# Fitting an antibody to Acidianus RNA polymerase subunit M

The surface this antibody covers centres on a loop whose polar and aromatic residues lead into a run of acids. Helices and a strand add hydrophobic side chains alongside it, and a segment near the N-terminus offers lysines. The target is DNA-directed RNA polymerase subunit M from Acidianus, or possibly one domain of it.

Target sequence: MTNKKEKRTAIITQSDFLYGICVFRGQFLEHLFLDKNKDKLINSFKTSSIYNEVNTFDEDPLLKSICQNILDKLSQKINKIKS

Starting antibody Fv: VH: EVQLVQSGAEVKKPGASVKVSCKASGYTFTFYKIYWVRQAPGQGLEWIGEINILKDKKNFNEKFKSRATLTVDTSTSTAYLELSSLRSEDTAVYYCARGNGMSYWGQGTLVTVSS VL: DIQMTQSPSSLSASVGDRVTITCKASQNVGSYLAWFQQKPGKAPKGLIRSASSLLSGVPSRFSGSGSGTDFTLTISSLQPEDFATYYCQQSDDTPYTFGQGTKVEIK

Predicted starting complex, target first:
Amino acid sequence: MTNKKEKRTAIITQSDFLYGICVFRGQFLEHLFLDKNKDKLINSFKTSSIYNEVNTFDEDPLLKSICQNILDKLSQKINKIKS
Amino acid sequence: EVQLVQSGAEVKKPGASVKVSCKASGYTFTFYKIYWVRQAPGQGLEWIGEINILKDKKNFNEKFKSRATLTVDTSTSTAYLELSSLRSEDTAVYYCARGNGMSYWGQGTLVTVSS
Amino acid sequence: DIQMTQSPSSLSASVGDRVTITCKASQNVGSYLAWFQQKPGKAPKGLIRSASSLLSGVPSRFSGSGSGTDFTLTISSLQPEDFATYYCQQSDDTPYTFGQGTKVEIK
């Protein structure tokens, strides 16, 4: 066996006021980090056990699109609740 | 927009060193790896090494490990490749590239080594 | 080091032709394979990552397939701007080696 299990992929993106880090295995979203403050988001990610499983942030177009859609929906829902 | 802008062409004598810079813009510099690749005239692409800025780790093609130094300056968002003990075989265009999958490339820096 | 062997080394084709380029790895690289296009005097441009994932801004006539050791880049209908040299690269294990290139020329 050549140790070919799927690597964890991290995507960071923003939708409106909301920053997010999506962590995928393949196309499956395993973890989601959210914060209105980018520095707090990054600190939460770096102090998590998940950070040890991620080599670097990635820019896979499919995963970026999935992550962006998730954040777009979440930021829209939060705005509706506040209104 | 992501951009990688490299330093200008260099002409060196055998035994000298060269330091190529790669200035990044349009993204958070520390989040993505910088890769270094070269291409000798009329030849294919050769991977030199990488620097993982987020994890502060470097990996080299063993062929270059004893002569290559990879560094970054995060205050200027600039990566550097230094290659020492130059030989005529090191004549090539040197490229930096960013991120997994090497989606963004610098314009290349021609380094000519001749006596 | 993982050796990457492309076939053919060069080919001549006409606009509108279907072009197929293959890449063989000396060991299993999973899906960690990318394809690049390079025109004379220019930096390489990414086309496909993860064997089959088309990069943003790359025309849909480009597609990739394969896993393990055998990979294929296909151009469904060759256009004038597609005459270039194409490289595969594995990113499974360092050094991340490239294939020797396939030059696609106008017939």

All structures and outcomes here are computed predictions, plausible but untested by experiment. Binder residues are marked HC (heavy chain) or LC (light chain), and unmarked residues belong to the target. Numbering is sequential along each chain. Each design is built on the running best and compared with it.

## 1. HC Y32T

What happens when a CDR-H1 tyrosine becomes threonine? The design ranks far lower. HC Tyr32 rests against the target's Phe57 and Asp58, and without it no reliable binding pose emerges. Threonine is probably too small to cover that surface.

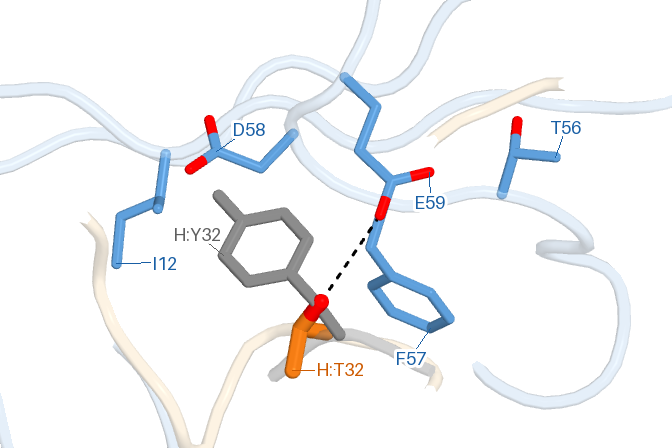
HC Y32T, with the old side chain gray, the new one orange, and target Ile12 and Thr56 to Glu59 blue. Each close-up shows one of several predicted models, with close polar atoms joined by dashes; only those that persist from model to model count as bonds in the text.

## 2. HC F31G

How does glycine fare in place of the neighbouring phenylalanine? It is predicted to be very damaging. HC Phe31 touches Ile12, Ile42 and Phe57, while its backbone hydrogen-bonds to Thr56 and Phe57. Glycine leaves the pose uncertain, perhaps because it both removes packing and loosens that backbone.

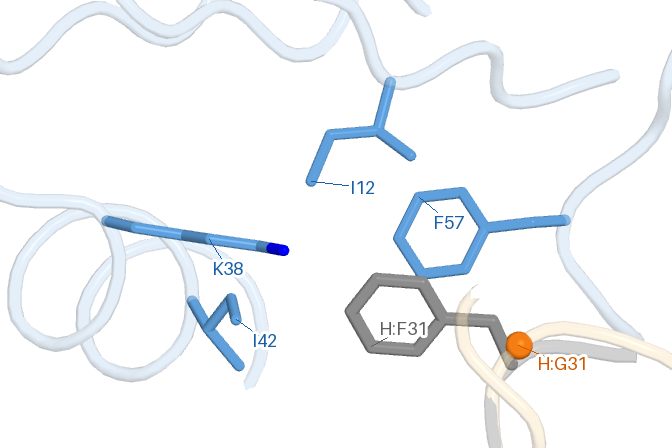
HC F31G laid onto the earlier pose, with target Ile12, Lys38, Ile42 and Phe57.

## 3. LC L54D

Does exchanging a CDR-L2 leucine for aspartate matter? The replacement is predicted to be tolerated, but is not kept. LC Leu54 only grazes Pro61, and aspartate makes no lasting contact. HC Tyr104 also leaves Glu59 and LC Leu55 leaves Pro61, apparently at little cost.

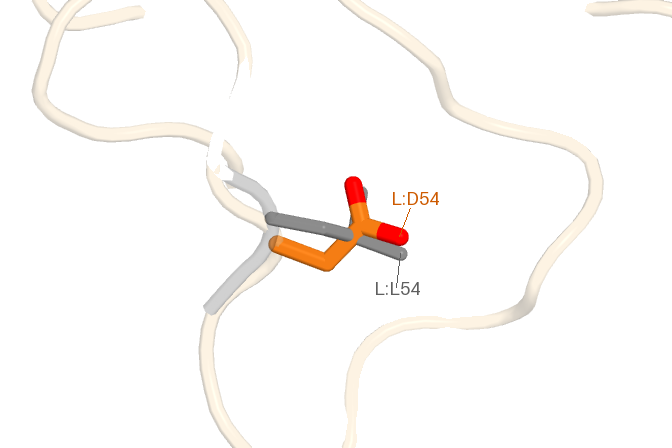
LC L54D, with no target residue near enough to draw.

## 4. HC Y104F

What if a CDR-H3 tyrosine loses its hydroxyl? The design ranks about level, and tyrosine stays. Its packing against Glu59 fades to a light touch with phenylalanine, again suggesting that this contact matters little.

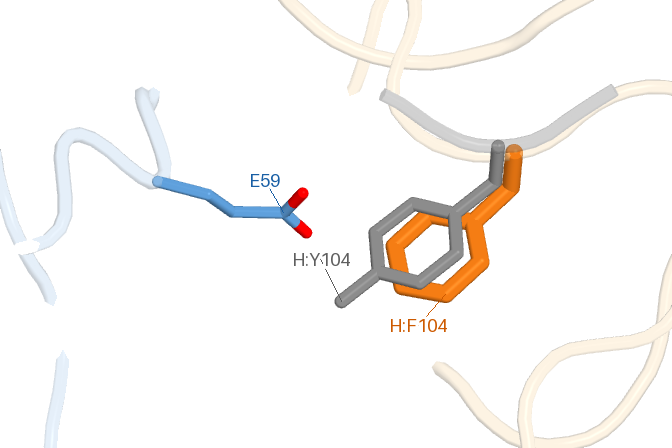
HC Y104F beside target Glu59.

## 5. HC N100Y

What does a bulky tyrosine do in place of asparagine in CDR-H3? It underperforms in silico. Both side chains lie against Asp58, so the contacts alone do not explain the drop.

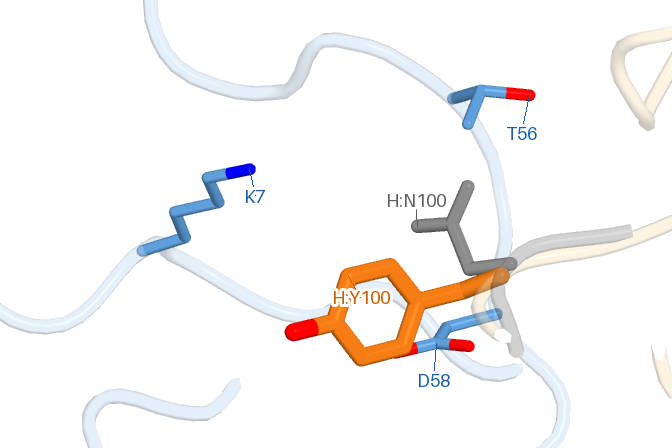
HC N100Y with target Lys7, Thr56 and Asp58.

## 6. LC R49K

Are arginine and lysine interchangeable at this framework position? Lysine ranks lower. Each forms a salt bridge with Asp58 and touches Asp60 and Pro61. Arginine's broader charged group may suit this acidic stretch better, although the contacts show no difference.

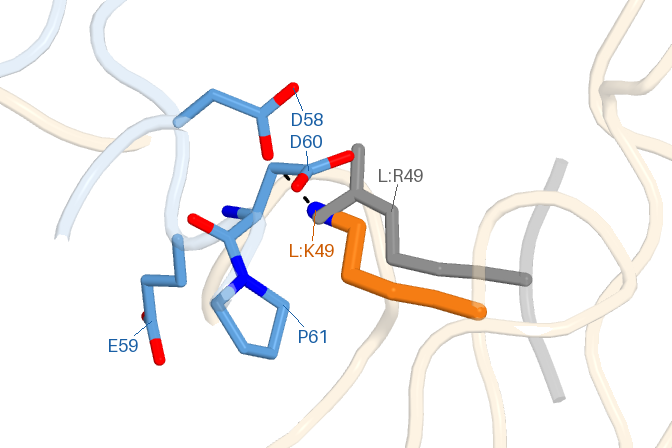
LC R49K with target Asp58, Glu59, Asp60 and Pro61.

## 7. HC R98K

How does the same exchange fare in CDR-H3? It ranks higher and becomes the running best. HC Lys98 keeps arginine's salt bridge to Glu59 and also packs against that residue, while HC Tyr104 ceases to. The smaller charged tip may fit more comfortably here.

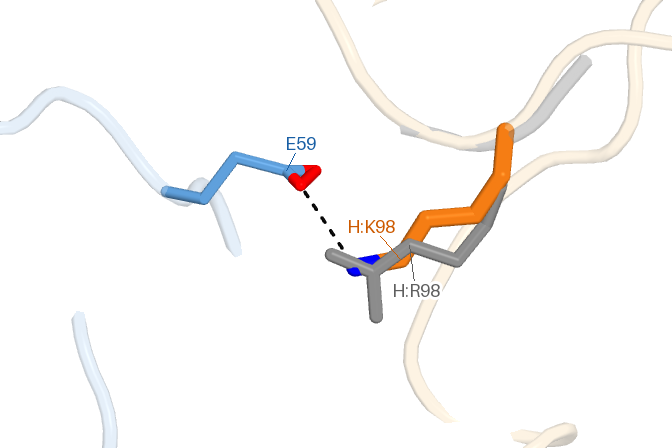
HC R98K beside target Glu59.

## 8. HC N100Y

With HC Lys98 in place, what does tyrosine do at HC position 100? It ranks far lower. HC Asn100 now hydrogen-bonds to Asp58 as well as packing against it, and tyrosine retains only the packing. Losing that bond may explain the steeper penalty this time.

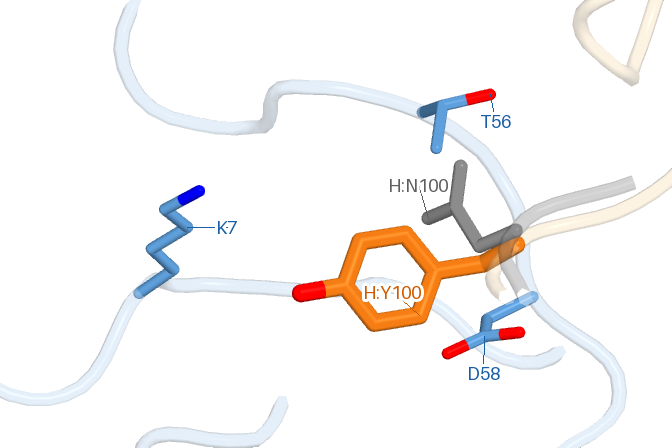
HC N100Y near target Lys7, Thr56 and Asp58.

## 9. HC F31E

What follows when the CDR-H1 phenylalanine becomes glutamate? The design outperforms the running best in silico and takes its place. HC Glu31 gives up Ile42 but turns simple packing against Lys38 into a salt bridge. It keeps the contacts with Ile12 and Phe57 and both backbone hydrogen bonds. Elsewhere, HC Thr28 gains a hydrogen bond to Lys38, and the HC Gly101 backbone gains one to Glu59.

Set beside glycine, this suggests that the position needs a side chain but not a ring. Glutamate's carbon stem can pack while its tip meets a positive charge.

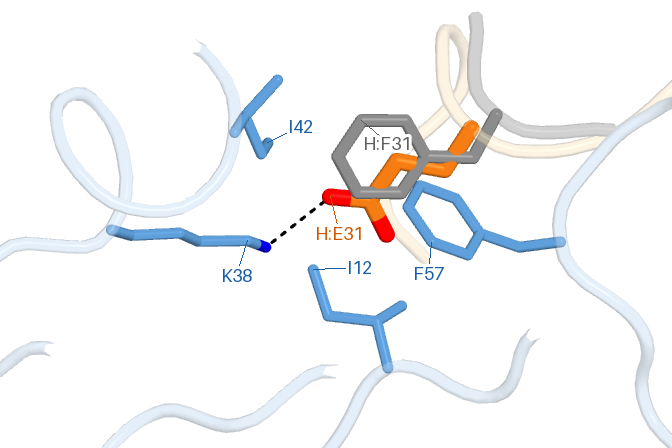
HC F31E with target Ile12, Lys38, Ile42 and Phe57.

## 10. HC K98R + S103T

What if CDR-H3 regains its arginine while a serine becomes threonine? The pair is predicted to be strongly damaging. HC Arg98 forms a salt bridge with Glu59, which the lysine by now only brushes, and HC Thr103 keeps serine's hydrogen bond to it. LC Arg49 and LC Ser50 also gain contacts around Asp60.

However, HC Asn100 loses its hydrogen bonds to Asp58 and Glu59, which may outweigh those gains. This design cannot separate the effects of its two replacements.

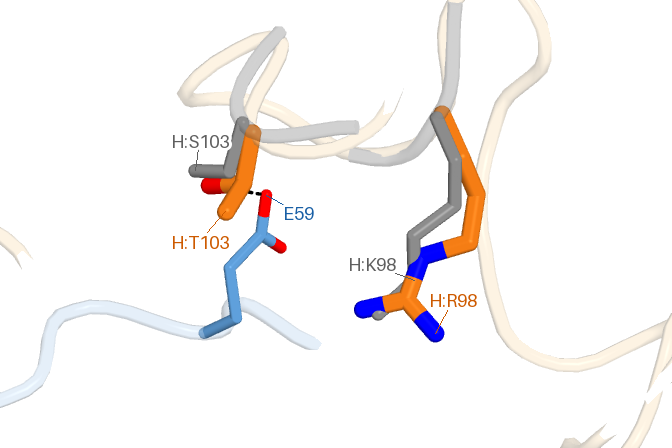
HC K98R + S103T around target Glu59.

## 11. HC Y32H

How does histidine compare with tyrosine in CDR-H1? It ranks lower. Histidine still touches Phe57, trades Asp58 for Glu59, and hydrogen-bonds to Glu59 and the Phe57 backbone. HC Lys98 regains its salt bridge, but HC Thr28 loses its bond to Lys38, and HC Gly101 and HC Ser103 lose theirs to Glu59. The new bonds seem to come at the expense of a better arrangement.

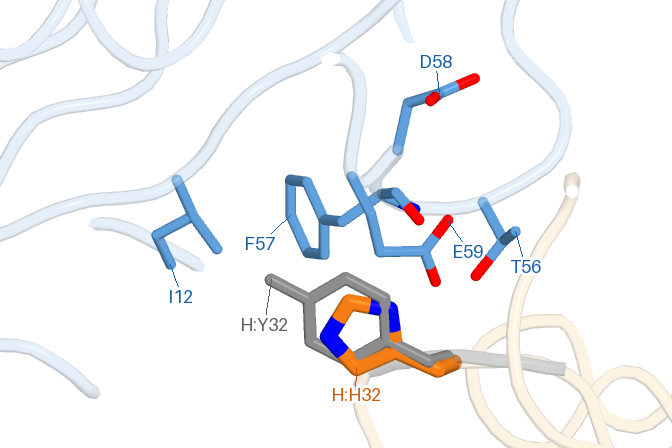
HC Y32H with target Ile12 and Thr56 to Glu59.

## 12. HC K55L

What comes of turning a CDR-H2 lysine into leucine? The design underperforms badly in silico. HC Lys55 lies along Tyr51 and Asn55 and hydrogen-bonds to the backbones of Tyr51 and Val54. Leucine's side chain cannot donate such bonds, which may be why the complex has no dependable pose.

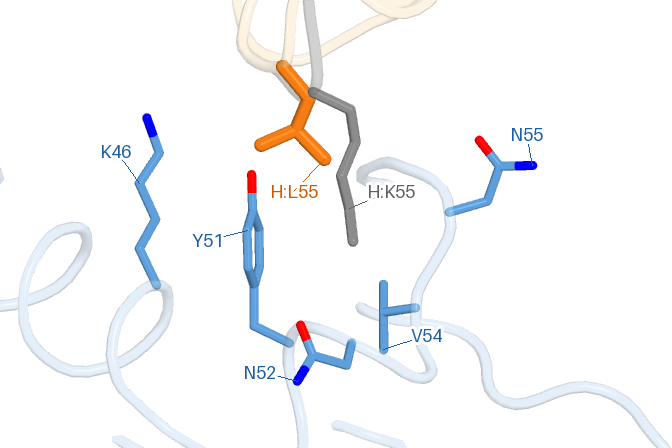
HC K55L laid onto the earlier pose, with target Lys46, Tyr51, Asn52, Val54 and Asn55.

## 13. HC N52Y + S103T

What if a tyrosine in CDR-H2 accompanies the CDR-H3 threonine? The pair is predicted to be advantageous, and both replacements enter the running best. HC Tyr52 exchanges asparagine's hydrogen bonds to Asn55 for packing against Asn55 and Thr56. HC Thr103, one methyl larger than serine, keeps the Glu59 hydrogen bond and adds packing.

HC Lys33 loses a bond to Asn55 but bonds through its backbone to Thr56, and the LC Ser91 backbone reaches Lys7. A closer fit may explain the gain, though neither replacement can take sole credit.

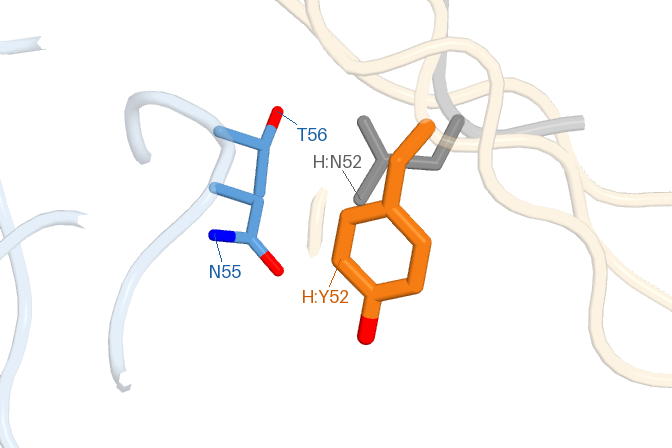
HC N52Y with target Asn55 and Thr56.

## 14. LC Y32L

How does leucine fare in place of the CDR-L1 tyrosine? It ranks much lower. LC Tyr32 lies against Lys7 and hydrogen-bonds to its backbone, whereas leucine makes no stable contact. LC Ser91 and LC Asp92 also release Lys7, so the tyrosine probably positions it for them.

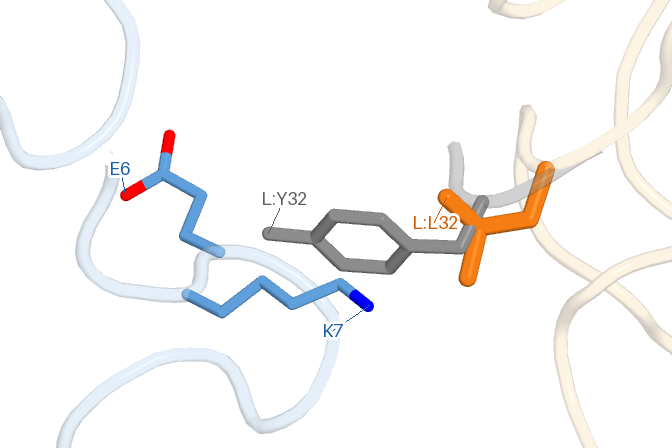
LC Y32L with target Glu6 and Lys7.

## 15. HC Y52G

What happens when the new CDR-H2 tyrosine shrinks to glycine? The ranking hardly moves, and tyrosine stays. Its packing against Asn55 and Thr56 disappears with nothing in its place, so the ring appears dispensable despite arriving in a favourable pair.

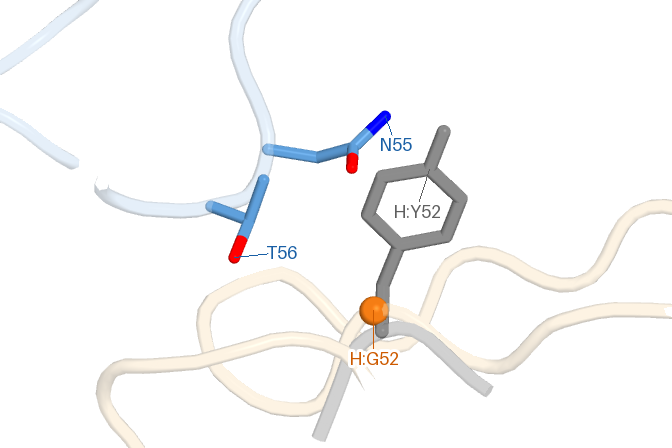
HC Y52G with target Asn55 and Thr56.

## 16. LC D92N

Does it matter if a CDR-L3 aspartate becomes neutral asparagine? The replacement is predicted to be damaging. LC Asp92 forms salt bridges with Lys4 and Lys7, and asparagine holds neither. Hydrogen bonds from LC Tyr32 and LC Ser91 to Lys7 also go, as does HC Lys33's packing against Thr56. Since the side chains are similar in shape, charge is the likely cause.

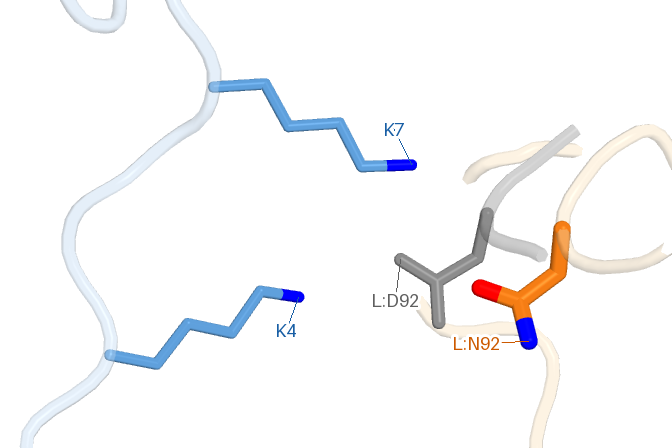
LC D92N with target Lys4 and Lys7.

## 17. HC K57H

What does histidine do in place of another CDR-H2 lysine? It underperforms in silico. HC Lys57 hydrogen-bonds to Asn55, which the shorter histidine apparently cannot reach. LC Arg49 also loses a salt bridge to Glu59.

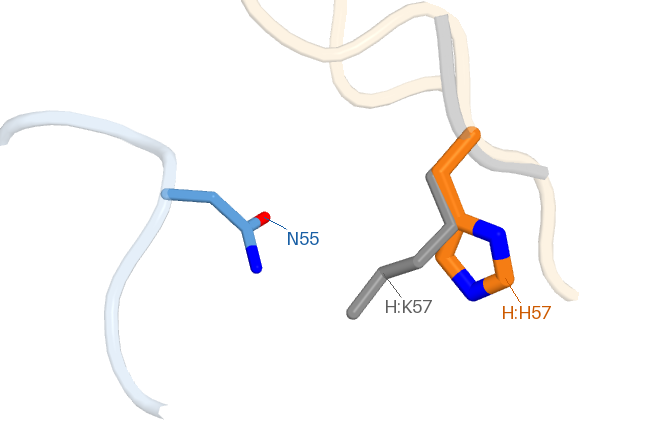
HC K57H beside target Asn55.

## 18. HC L54F

What if the CDR-H2 leucine grows into phenylalanine? The design ranks lower. HC Leu54 nestles among Lys46, Tyr51 and Phe57, with its backbone hydrogen-bonded to Tyr51. Phenylalanine reaches Ile42 and Phe45 as well but loses that bond, perhaps because its bulk shifts the loop.

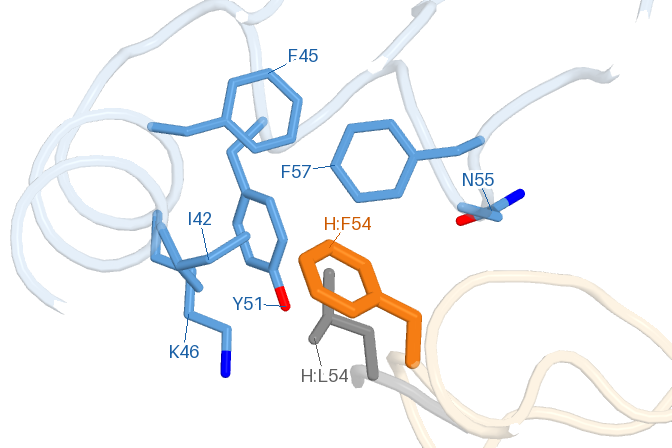
HC L54F with target Ile42, Phe45, Lys46, Tyr51, Asn55 and Phe57.

## What does this target want from a binder?

The overall best is design 13, which carries HC F31E + N52Y + R98K + S103T with an unchanged light chain. It ranks far higher than the start, and its interface is confidently predicted.

Final sequence: VH: EVQLVQSGAEVKKPGASVKVSCKASGYTFTEYKIYWVRQAPGQGLEWIGEIYILKDKKNFNEKFKSRATLTVDTSTSTAYLELSSLRSEDTAVYYCAKGNGMTYWGQGTLVTVSS VL: DIQMTQSPSSLSASVGDRVTITCKASQNVGSYLAWFQQKPGKAPKGLIRSASSLLSGVPSRFSGSGSGTDFTLTISSLQPEDFATYYCQQSDDTPYTFGQGTKVEIK

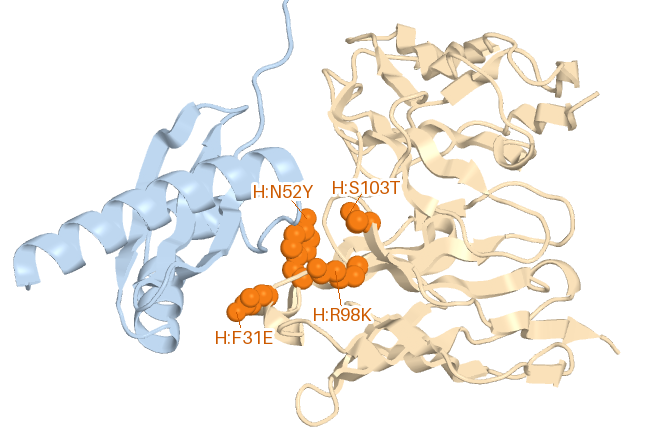
The final complex, with the target pale blue, the binder pale orange, and side chains that differ from the start as orange spheres.

Around the target's Phe57, the predictions favour HC Tyr32, the moderate bulk of HC Leu54, and HC Glu31, which both packs and pairs with Lys38. Near Tyr51 and Asn55, they favour the long hydrogen-bond donors HC Lys55 and HC Lys57.

Along the acidic run from Asp58 to Asp60, the preferred partners are a compact, polar HC Asn100, arginine at LC position 49 and lysine at HC position 98. HC Thr103 supplies a hydroxyl there, though its separate value is untested. At Lys4 and Lys7, the predictions favour the negative charge of LC Asp92, supported by LC Tyr32.

HC positions 52 and 104 and LC position 54 look more forgiving. Elsewhere, the predictions argue against stripping down the CDR-H1 side chains, removing charges that have partners, and adding bulk or new contacts at the cost of existing hydrogen bonds.